The starting design is a 93-residue helical minibinder set against an EsaB/YukD family protein from an unclassified member of the Bacillota. All structures and binding effects described here come from computation, and none has been measured in a laboratory.

Target sequence: MNSEKILIEINVAGVNRSFDCIVPRTLPARLLCRGFLELVEQSMGIPFGSYRQALLMSERTGRILSPEQTLDDADIDSGDTLYLV

Starting design: MKSFDEKIDDLADYLAEKLPKYAEEKLGMDEDEFAEALRNGLHFVAEASKNDPKVRKKGIKILIMMLDVMTKDMDKEEAEEILKKAKELKDSA

Co-folded model of the target and the binder:
């Protein structure tokens, strides 16, 4: 039985800070980025509006996710690291 | 003499000119949306790393990895110019 959610590490580029997140593997990257930026704002006190647009890159595959891709589309596995830029 | 922040702004302007069409064709992102993301990410690196050169260097290293991916199908000379500018920024940090 495949898990609906997976555990990933979000590494916020520029601050060398990481967050472990359990996220739906079928959520589009656009929505993932929005959620991660809100998490960063809450955790680091950085205004959400400053980073409204962001990119995700897989450390393992070296691919940059397009906004429509899900984690499944991008072949992201549990335990993988994504860079948020 | 250029500050690190000024070098970041110069690189952001250069990248916004060179990469938005590629990102649209390869990533399906709106050119304006992609350019804004790059500019914000570069300025975030500059802002977050003001008092720690190790954090700054690591952020720039990640940027270079991302640029290598974005430029691999590009004209070789243009790709080398982009990567050189990013490496110069890393070396000055």
């Amino acid at each position: 039985m495949n898990s609906e959610k997976i555990l990933i590490e979000i590494n916020v580029a520029g601050v060398n800070r990481s967050f472990d997140c359990i996220v739906p593997r079928t959520l589009p990257a656009r929505l993932l980025c929005r959620g991660f930026l809100e998490l960063v704002e809450q955790s680091m006190g950085i205004p959400f509006g400053s980073y409204r647009q962001a990119l995700l890159m897989s450390e393992r595959t070296g691919r940059i996710l397009s906004p429509e891709q899900t984690l499944d589309d991008a072949d992201i596995d549990s335990g993988d690291t994504l860079y948020l830029v | 003499m250029k500050s690190f922040d000024e070098k970041i702004d110069d690189l952001a302007d250069y990248l916004a000119e060179k990469l938005p069409k590629y990102a649209e064709e390869k990533l399906g992102m709106d050119e304006d949306e992609f350019a804004e993301a790059l500019r914000n990410g570069l300025h975030f690196v500059a802002e977050a790393s003001k008092n720690d050169p190790k954090v700054r260097k690591k952020g720039i290293k990640i940027l270079i990895m991302m640029l290598d991916v974005m430029t691999k199908d590009m004209d070789k000379e243009e790709a080398e110019e982009i990567l050189k500018k990013a490496k110069e920024l890393k070396d000055s940090a």

The binder's second and third helices make most of the contacts. On the second, Glu33, Glu36 and Ala37 lie against the target's Gln53, while Phe44, Val45 and Ala48 meet its Val12, Gly14 and Val15. On the third, Ile62, Met65, Met66, Val69 and Met70 cover a largely hydrophobic patch that includes the target's strand residues Leu55, Met57, Ile64, Tyr83 and Val85.

Round 1 makes two substitutions in the binder's second helix, proline in place of Glu33 and aspartate in place of Asn40. Together they are expected to enhance affinity greatly. Pro33 only grazes the target's Gln53, where the glutamate rested against it, while Asp40 settles onto the target's Tyr51, which the asparagine only brushed. Since the two arrive together, neither can take sole credit. Both are carried forward in the best design so far.

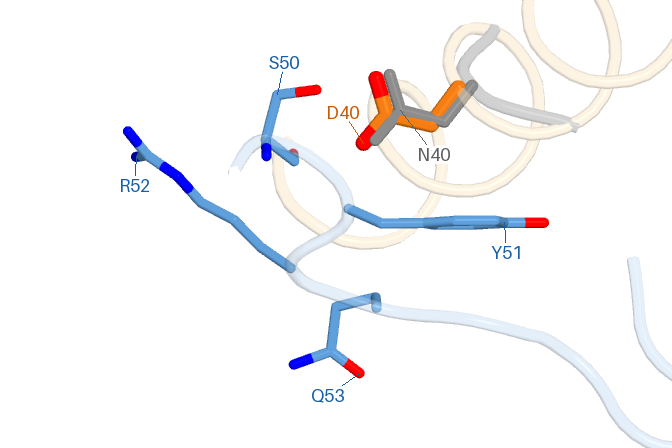
Aspartate in place of Asn40 near Ser50, Tyr51, Arg52 and Gln53, with the old side chain gray, the new one orange and target residues blue. In every panel, a dashed line is a polar contact in that particular model; only those that persist from model to model count as bonds in the text.

Round 2 puts lysine in place of Tyr22, in the first helix, and is predicted to diminish binding sharply. The tyrosine makes only glancing contact with the target's Ile64, yet with lysine the binder can no longer be placed reliably. So small a contact hardly explains the loss; perhaps the ring also supports the binder's own fold.

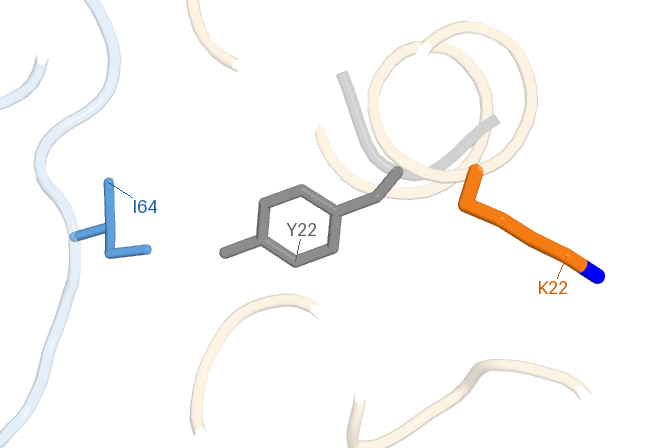
Lysine in place of Tyr22 near the target's Ile64, with the variant overlaid on the earlier pose.

In round 3, valine in place of Ile62 is expected to reduce affinity substantially. Both side chains reach from the third helix to the target's Ala13 and Tyr83, so the contacts offer little explanation. Valine is one carbon smaller and may fill the space less snugly. Isoleucine stays.

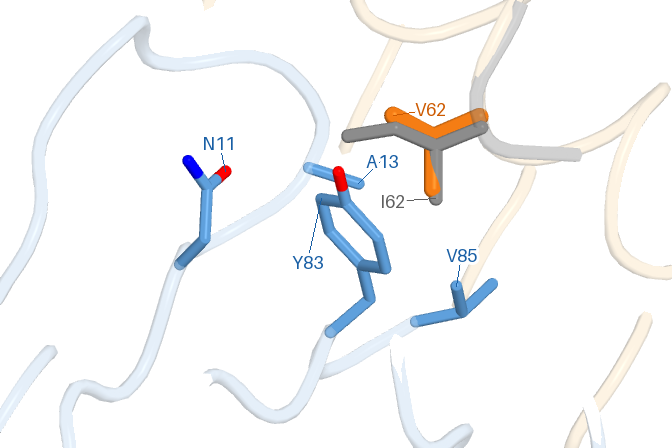
Valine in place of Ile62, with the target's Asn11, Ala13, Tyr83 and Val85.

Round 4 tries arginine in place of Phe44, which is predicted to boost binding. The phenylalanine sat among the target's Val12, Val15, Ile46, Phe48 and Tyr51. Arginine keeps the last two, reaches the target's Leu37, and hydrogen bonds to the backbone of Gln53 and Val85. The binder's Asp40 also gains a bond to the Gln53 backbone. Arginine probably suits this site because its long stem can lie along hydrophobic groups while its tip donates hydrogen bonds. It joins the best design so far.

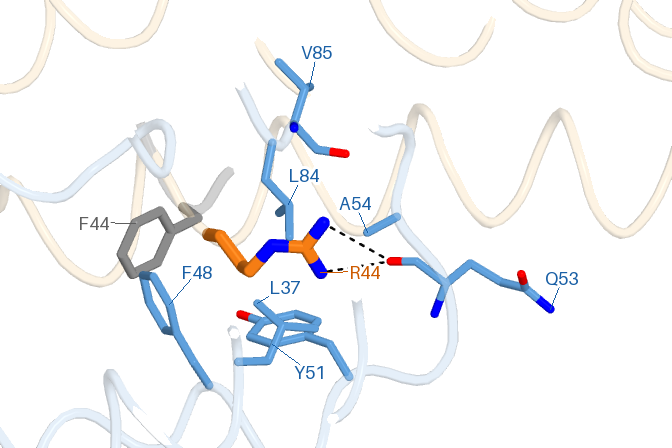
Arginine in place of Phe44, with target residues including Leu37, Phe48, Tyr51, Gln53 and Val85.

Round 5 brings valine in place of Asp40, and a large reduction in affinity is expected. Valine still touches the target's Tyr51 but cannot make the aspartate's hydrogen bonds to the backbone of Arg52 and Gln53. The binder's Arg44 loses its own bond to Gln53 too, suggesting that these two binder residues work together. Aspartate is retained.

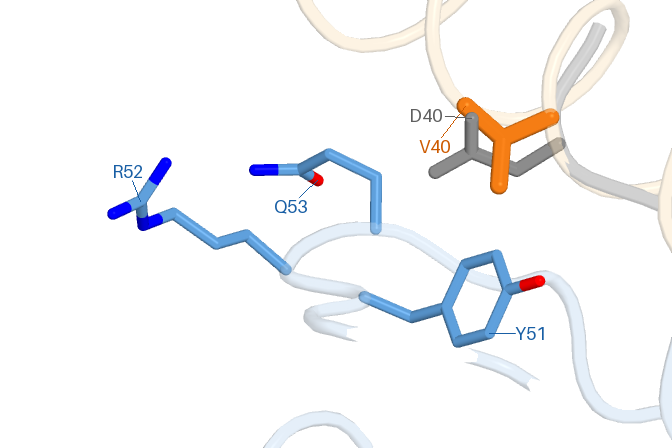
Valine in place of Asp40, beside the target's Tyr51, Arg52 and Gln53.

With leucine in place of Gly41, round 6 is predicted to diminish binding greatly. The glycine sits just within reach of the target's Val85. Leucine meets the target's Ala13 instead, the binder shifts, and the backbone of its Lys26 and Leu27 loses hydrogen bonds to the target's Ser66. There seems to be too little room here for a bulky side chain, and glycine remains.

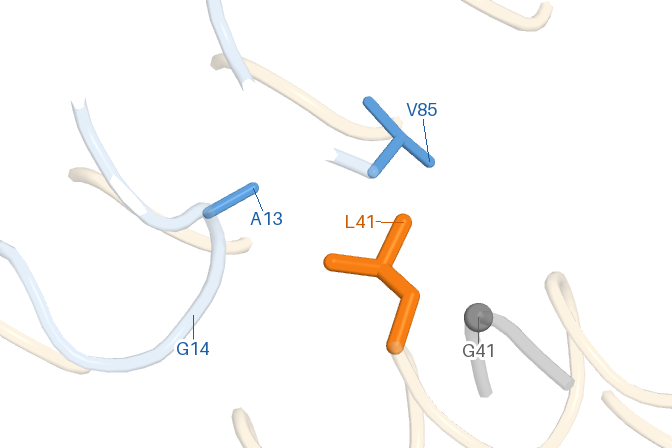
Leucine in place of Gly41, near the target's Ala13, Gly14 and Val85.

Round 7 combines glutamate in place of Tyr22 with asparagine in place of Gly59. The pair is expected to reduce affinity severely. Before the change, Tyr22 rests on the target's Ile64 and Gly59 skims its Ala13 and Gly14; afterward, no dependable binding arrangement emerges. Losing the ring could be responsible, as could crowding of the target's loop, and neither substitution is kept.

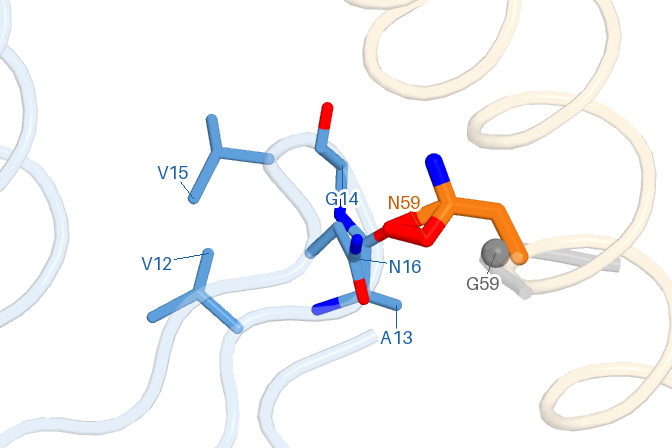
Asparagine in place of Gly59, alongside the target's loop from Val12 to Asn16.

In round 8, leucine in place of Ala48 leaves predicted binding about the same. Alanine touches the target's Gly14 and Ile46, while leucine reaches Gly14, Val15, Val40, Met44 and Phe48. Elsewhere, the binder's Glu47 slips off the target's Pro47, and Met66 off Leu84. The site evidently has room, but a wider spread of contacts brings no clear benefit, so alanine stays.

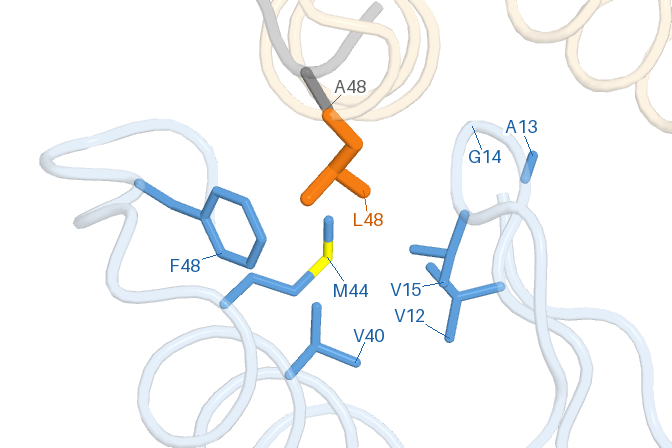
Leucine in place of Ala48, with target residues including Gly14, Val15, Val40, Met44 and Phe48.

Round 9 tests leucine in place of Tyr22 and is predicted to diminish binding. Leucine does not hold the tyrosine's contact with the target's Ile64, and the binder's Lys26 loses its backbone bond to the target's Ser66. Hydrophobic character alone appears insufficient: the ring's size and shape may help position this end of the binder. Tyrosine is retained.

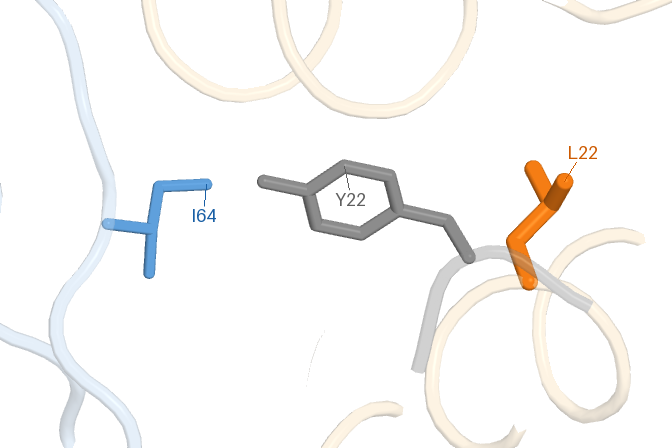
Leucine in place of Tyr22, near the target's Ile64.

Isoleucine in place of Arg44, in round 10, is expected to reduce affinity by a wide margin. It touches the same target side chains, Leu37, Phe48 and Tyr51, but the hydrogen bonds to the backbone of Gln53 and Val85 disappear. That points to arginine's polar tip as an important contributor, and the substitution is dropped.

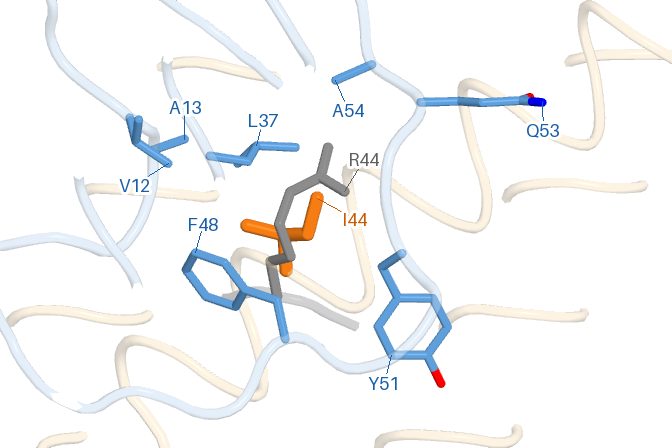
Isoleucine in place of Arg44, with target residues including Leu37, Phe48, Tyr51 and Gln53.

Round 11 puts proline in place of Leu27, in the first helix, and binding is predicted to diminish. Leucine lies against the target's Ile64 and bonds to Ser66 through its backbone. Proline keeps no consistent contact, and neighboring Lys26 loses its bond to Ser66 as well. Proline's ring restricts the backbone and may distort this stretch, so leucine stays.

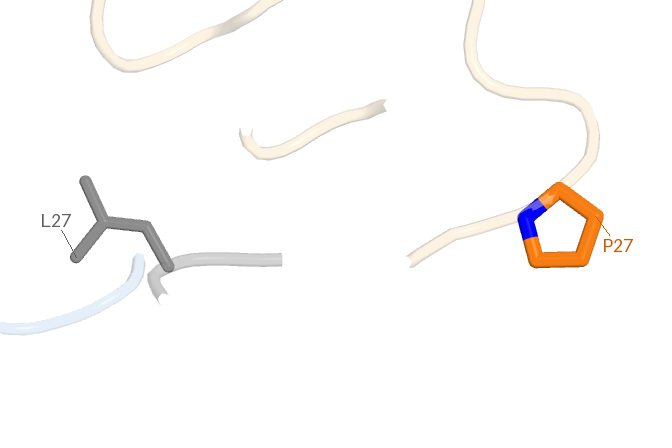
Proline in place of Leu27, with the old binder overlaid on the new pose and no target residue near enough to draw.

For round 12, leucine in place of Arg44 is expected to reduce affinity greatly. Of the arginine's target partners only Phe48 remains, and the binder's Asp40 also loses its bond to the Gln53 backbone. Like isoleucine, leucine has no way to supply the missing hydrogen bonds, and it is set aside.

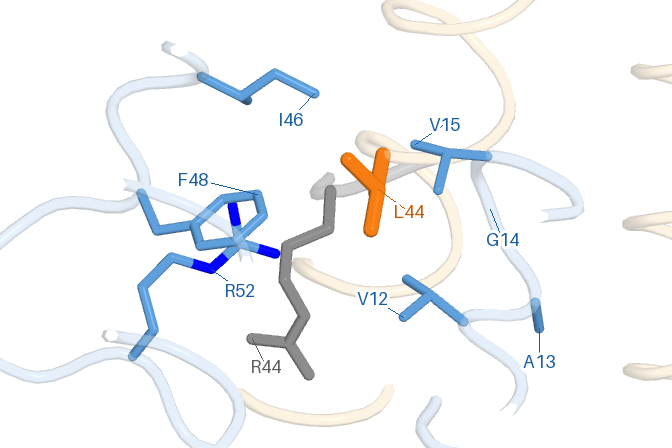
Leucine in place of Arg44, with target residues including Val12, Ile46, Phe48 and Arg52.

Round 13 pairs alanine in place of Glu36 with glutamine in place of Arg44, a combination predicted to diminish binding steeply. Alanine still touches the target's Gln53 but gives up a salt bridge to Arg52. Glutamine, though polar, is shorter than arginine, misses the backbone bonds, and only brushes the target's Ala13, Phe48 and Arg52. Either loss could matter, and neither substitution goes forward.

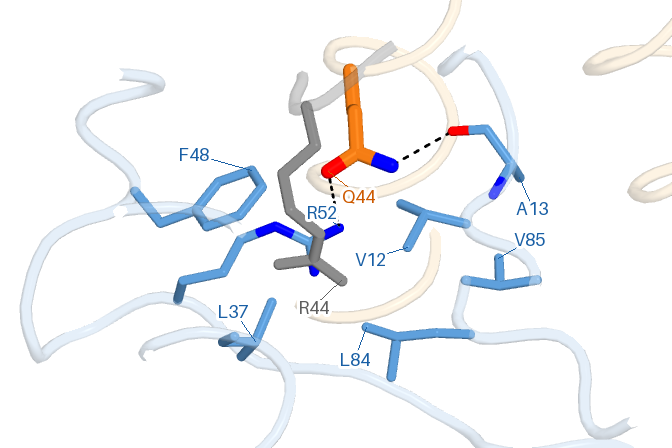
Glutamine in place of Arg44, with target residues including Ala13, Phe48, Arg52 and Val85.

In round 14, lysine in place of Met65 is expected to make little difference to affinity. Methionine lies across the target's Met57 and Tyr83, whereas lysine just grazes Met57. Close packing here may be dispensable, or lysine's long stem may be an adequate stand-in. The best design so far keeps methionine.

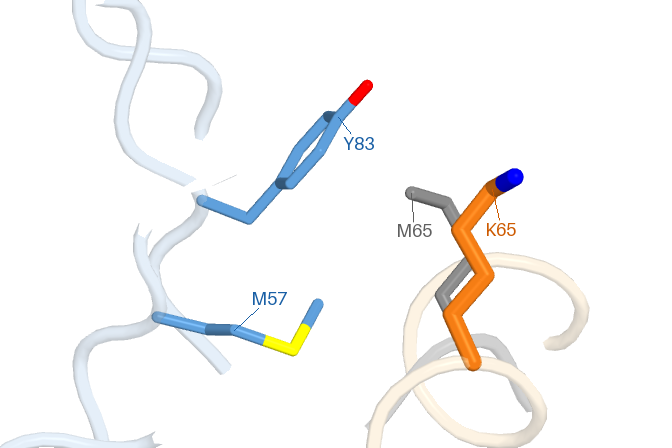
Lysine in place of Met65, beside the target's Met57 and Tyr83.

Round 15 introduces serine in place of Pro33 and is predicted to boost binding. Proline scarcely reaches the target's Gln53 and serine has no lasting target contact, so the benefit is probably indirect. A less constrained backbone may let the second helix settle: the binder's Met29 now meets the target's Leu55, and Val45 meets Gly14. Serine becomes part of the best design so far.

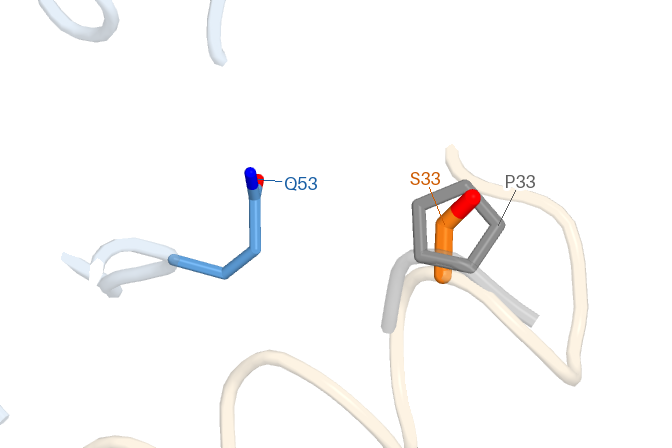
Serine in place of Pro33, near the target's Gln53.

Round 16, with glutamate in place of Asp40, is expected to reduce affinity. Glutamate preserves the Tyr51 contact and the bonds to the target's backbone at Arg52 and Gln53. However, it no longer nestles against Gln53, and the binder's Ala37 loses touch with the target's Gln53 and Ala54. The extra carbon may hold the helix slightly away, so aspartate stays.

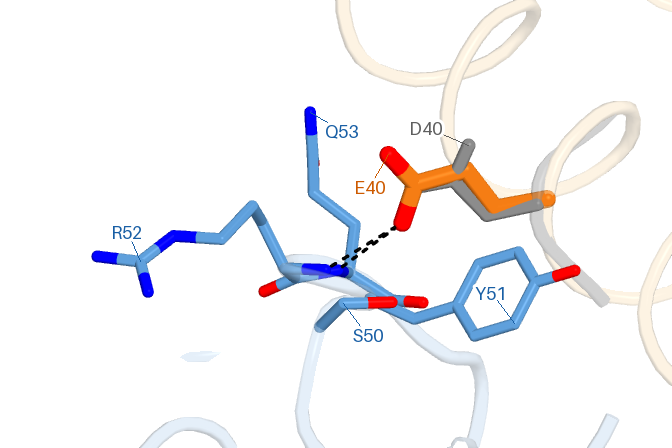
Glutamate in place of Asp40, with the target's Ser50, Tyr51, Arg52 and Gln53.

Round 17 puts isoleucine in place of Arg44, now with Ser33 present, and is predicted to diminish binding. Isoleucine contacts the target's Leu37, Phe48 and Tyr51, but arginine's bonds to the backbone of Tyr51, Gln53 and Val85 are gone. Again, hydrophobic contact seems unable to compensate, and arginine remains.

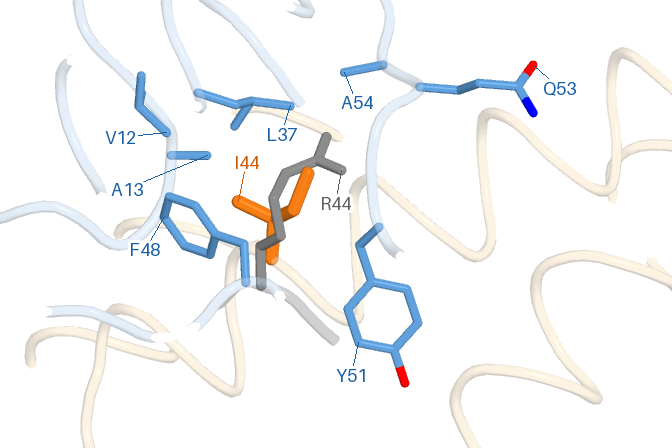
Isoleucine in place of Arg44, among target residues including Leu37, Phe48, Tyr51 and Gln53.

Round 18 combines isoleucine in place of Arg44 with serine in place of Met65, and a large reduction in affinity is expected. Isoleucine meets the target's Val12, Leu37 and Tyr51 without the backbone bonds, while serine loses Tyr83 and hardly reaches Met57. The loss exceeds that of isoleucine alone, suggesting that short serine carries a cost where long lysine was tolerated. Neither is kept.

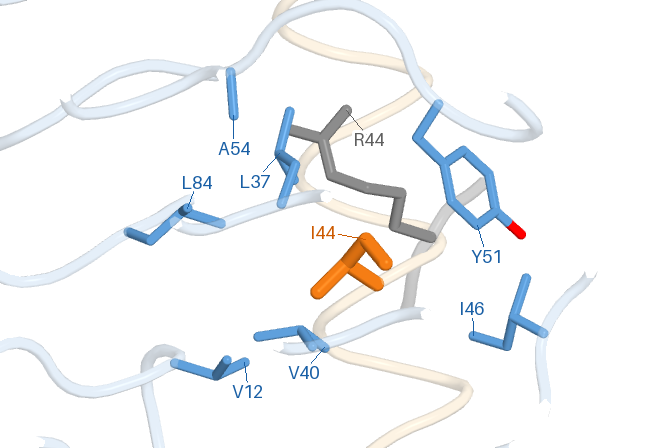
Isoleucine in place of Arg44, with target residues including Val12, Leu37, Ile46 and Tyr51.

The best design overall comes from round 15. It differs from the start by Ser33, Asp40 and Arg44, has a confidently modelled interface, and is expected to have much greater affinity.

Final design: MKSFDEKIDDLADYLAEKLPKYAEEKLGMDEDSFAEALRDGLHRVAEASKNDPKVRKKGIKILIMMLDVMTKDMDKEEAEEILKKAKELKDSA

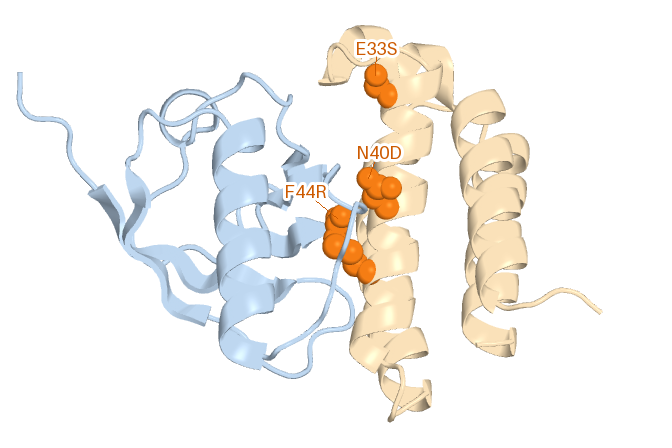
The final complex, with the target pale blue, the binder pale orange and the side chains that differ from the start as orange spheres.

Against this target, the predictions favor a binder that hydrogen bonds to exposed backbone next to a hydrophobic patch. At binder position 44 they favor arginine, long enough to pass the target's Leu37 and Phe48 and bond to the backbone of Tyr51, Gln53 and Val85. At position 40 they favor aspartate, a short acceptor for the backbone of Arg52 and Gln53. The third helix supplies the hydrophobic cover, with isoleucine preferred to valine at 62 and Met66 spanning the target's strands. Tyr22 and Leu27 are worth keeping near the target's Ile64, and serine is preferred to proline at 33.

There is some latitude at binder position 48, which accepts leucine, and at 65, which accepts lysine. The predictions argue against purely hydrophobic residues at 40 or 44, a longer acid at 40, bulk at 41, proline at 27, and giving up the ring at 22.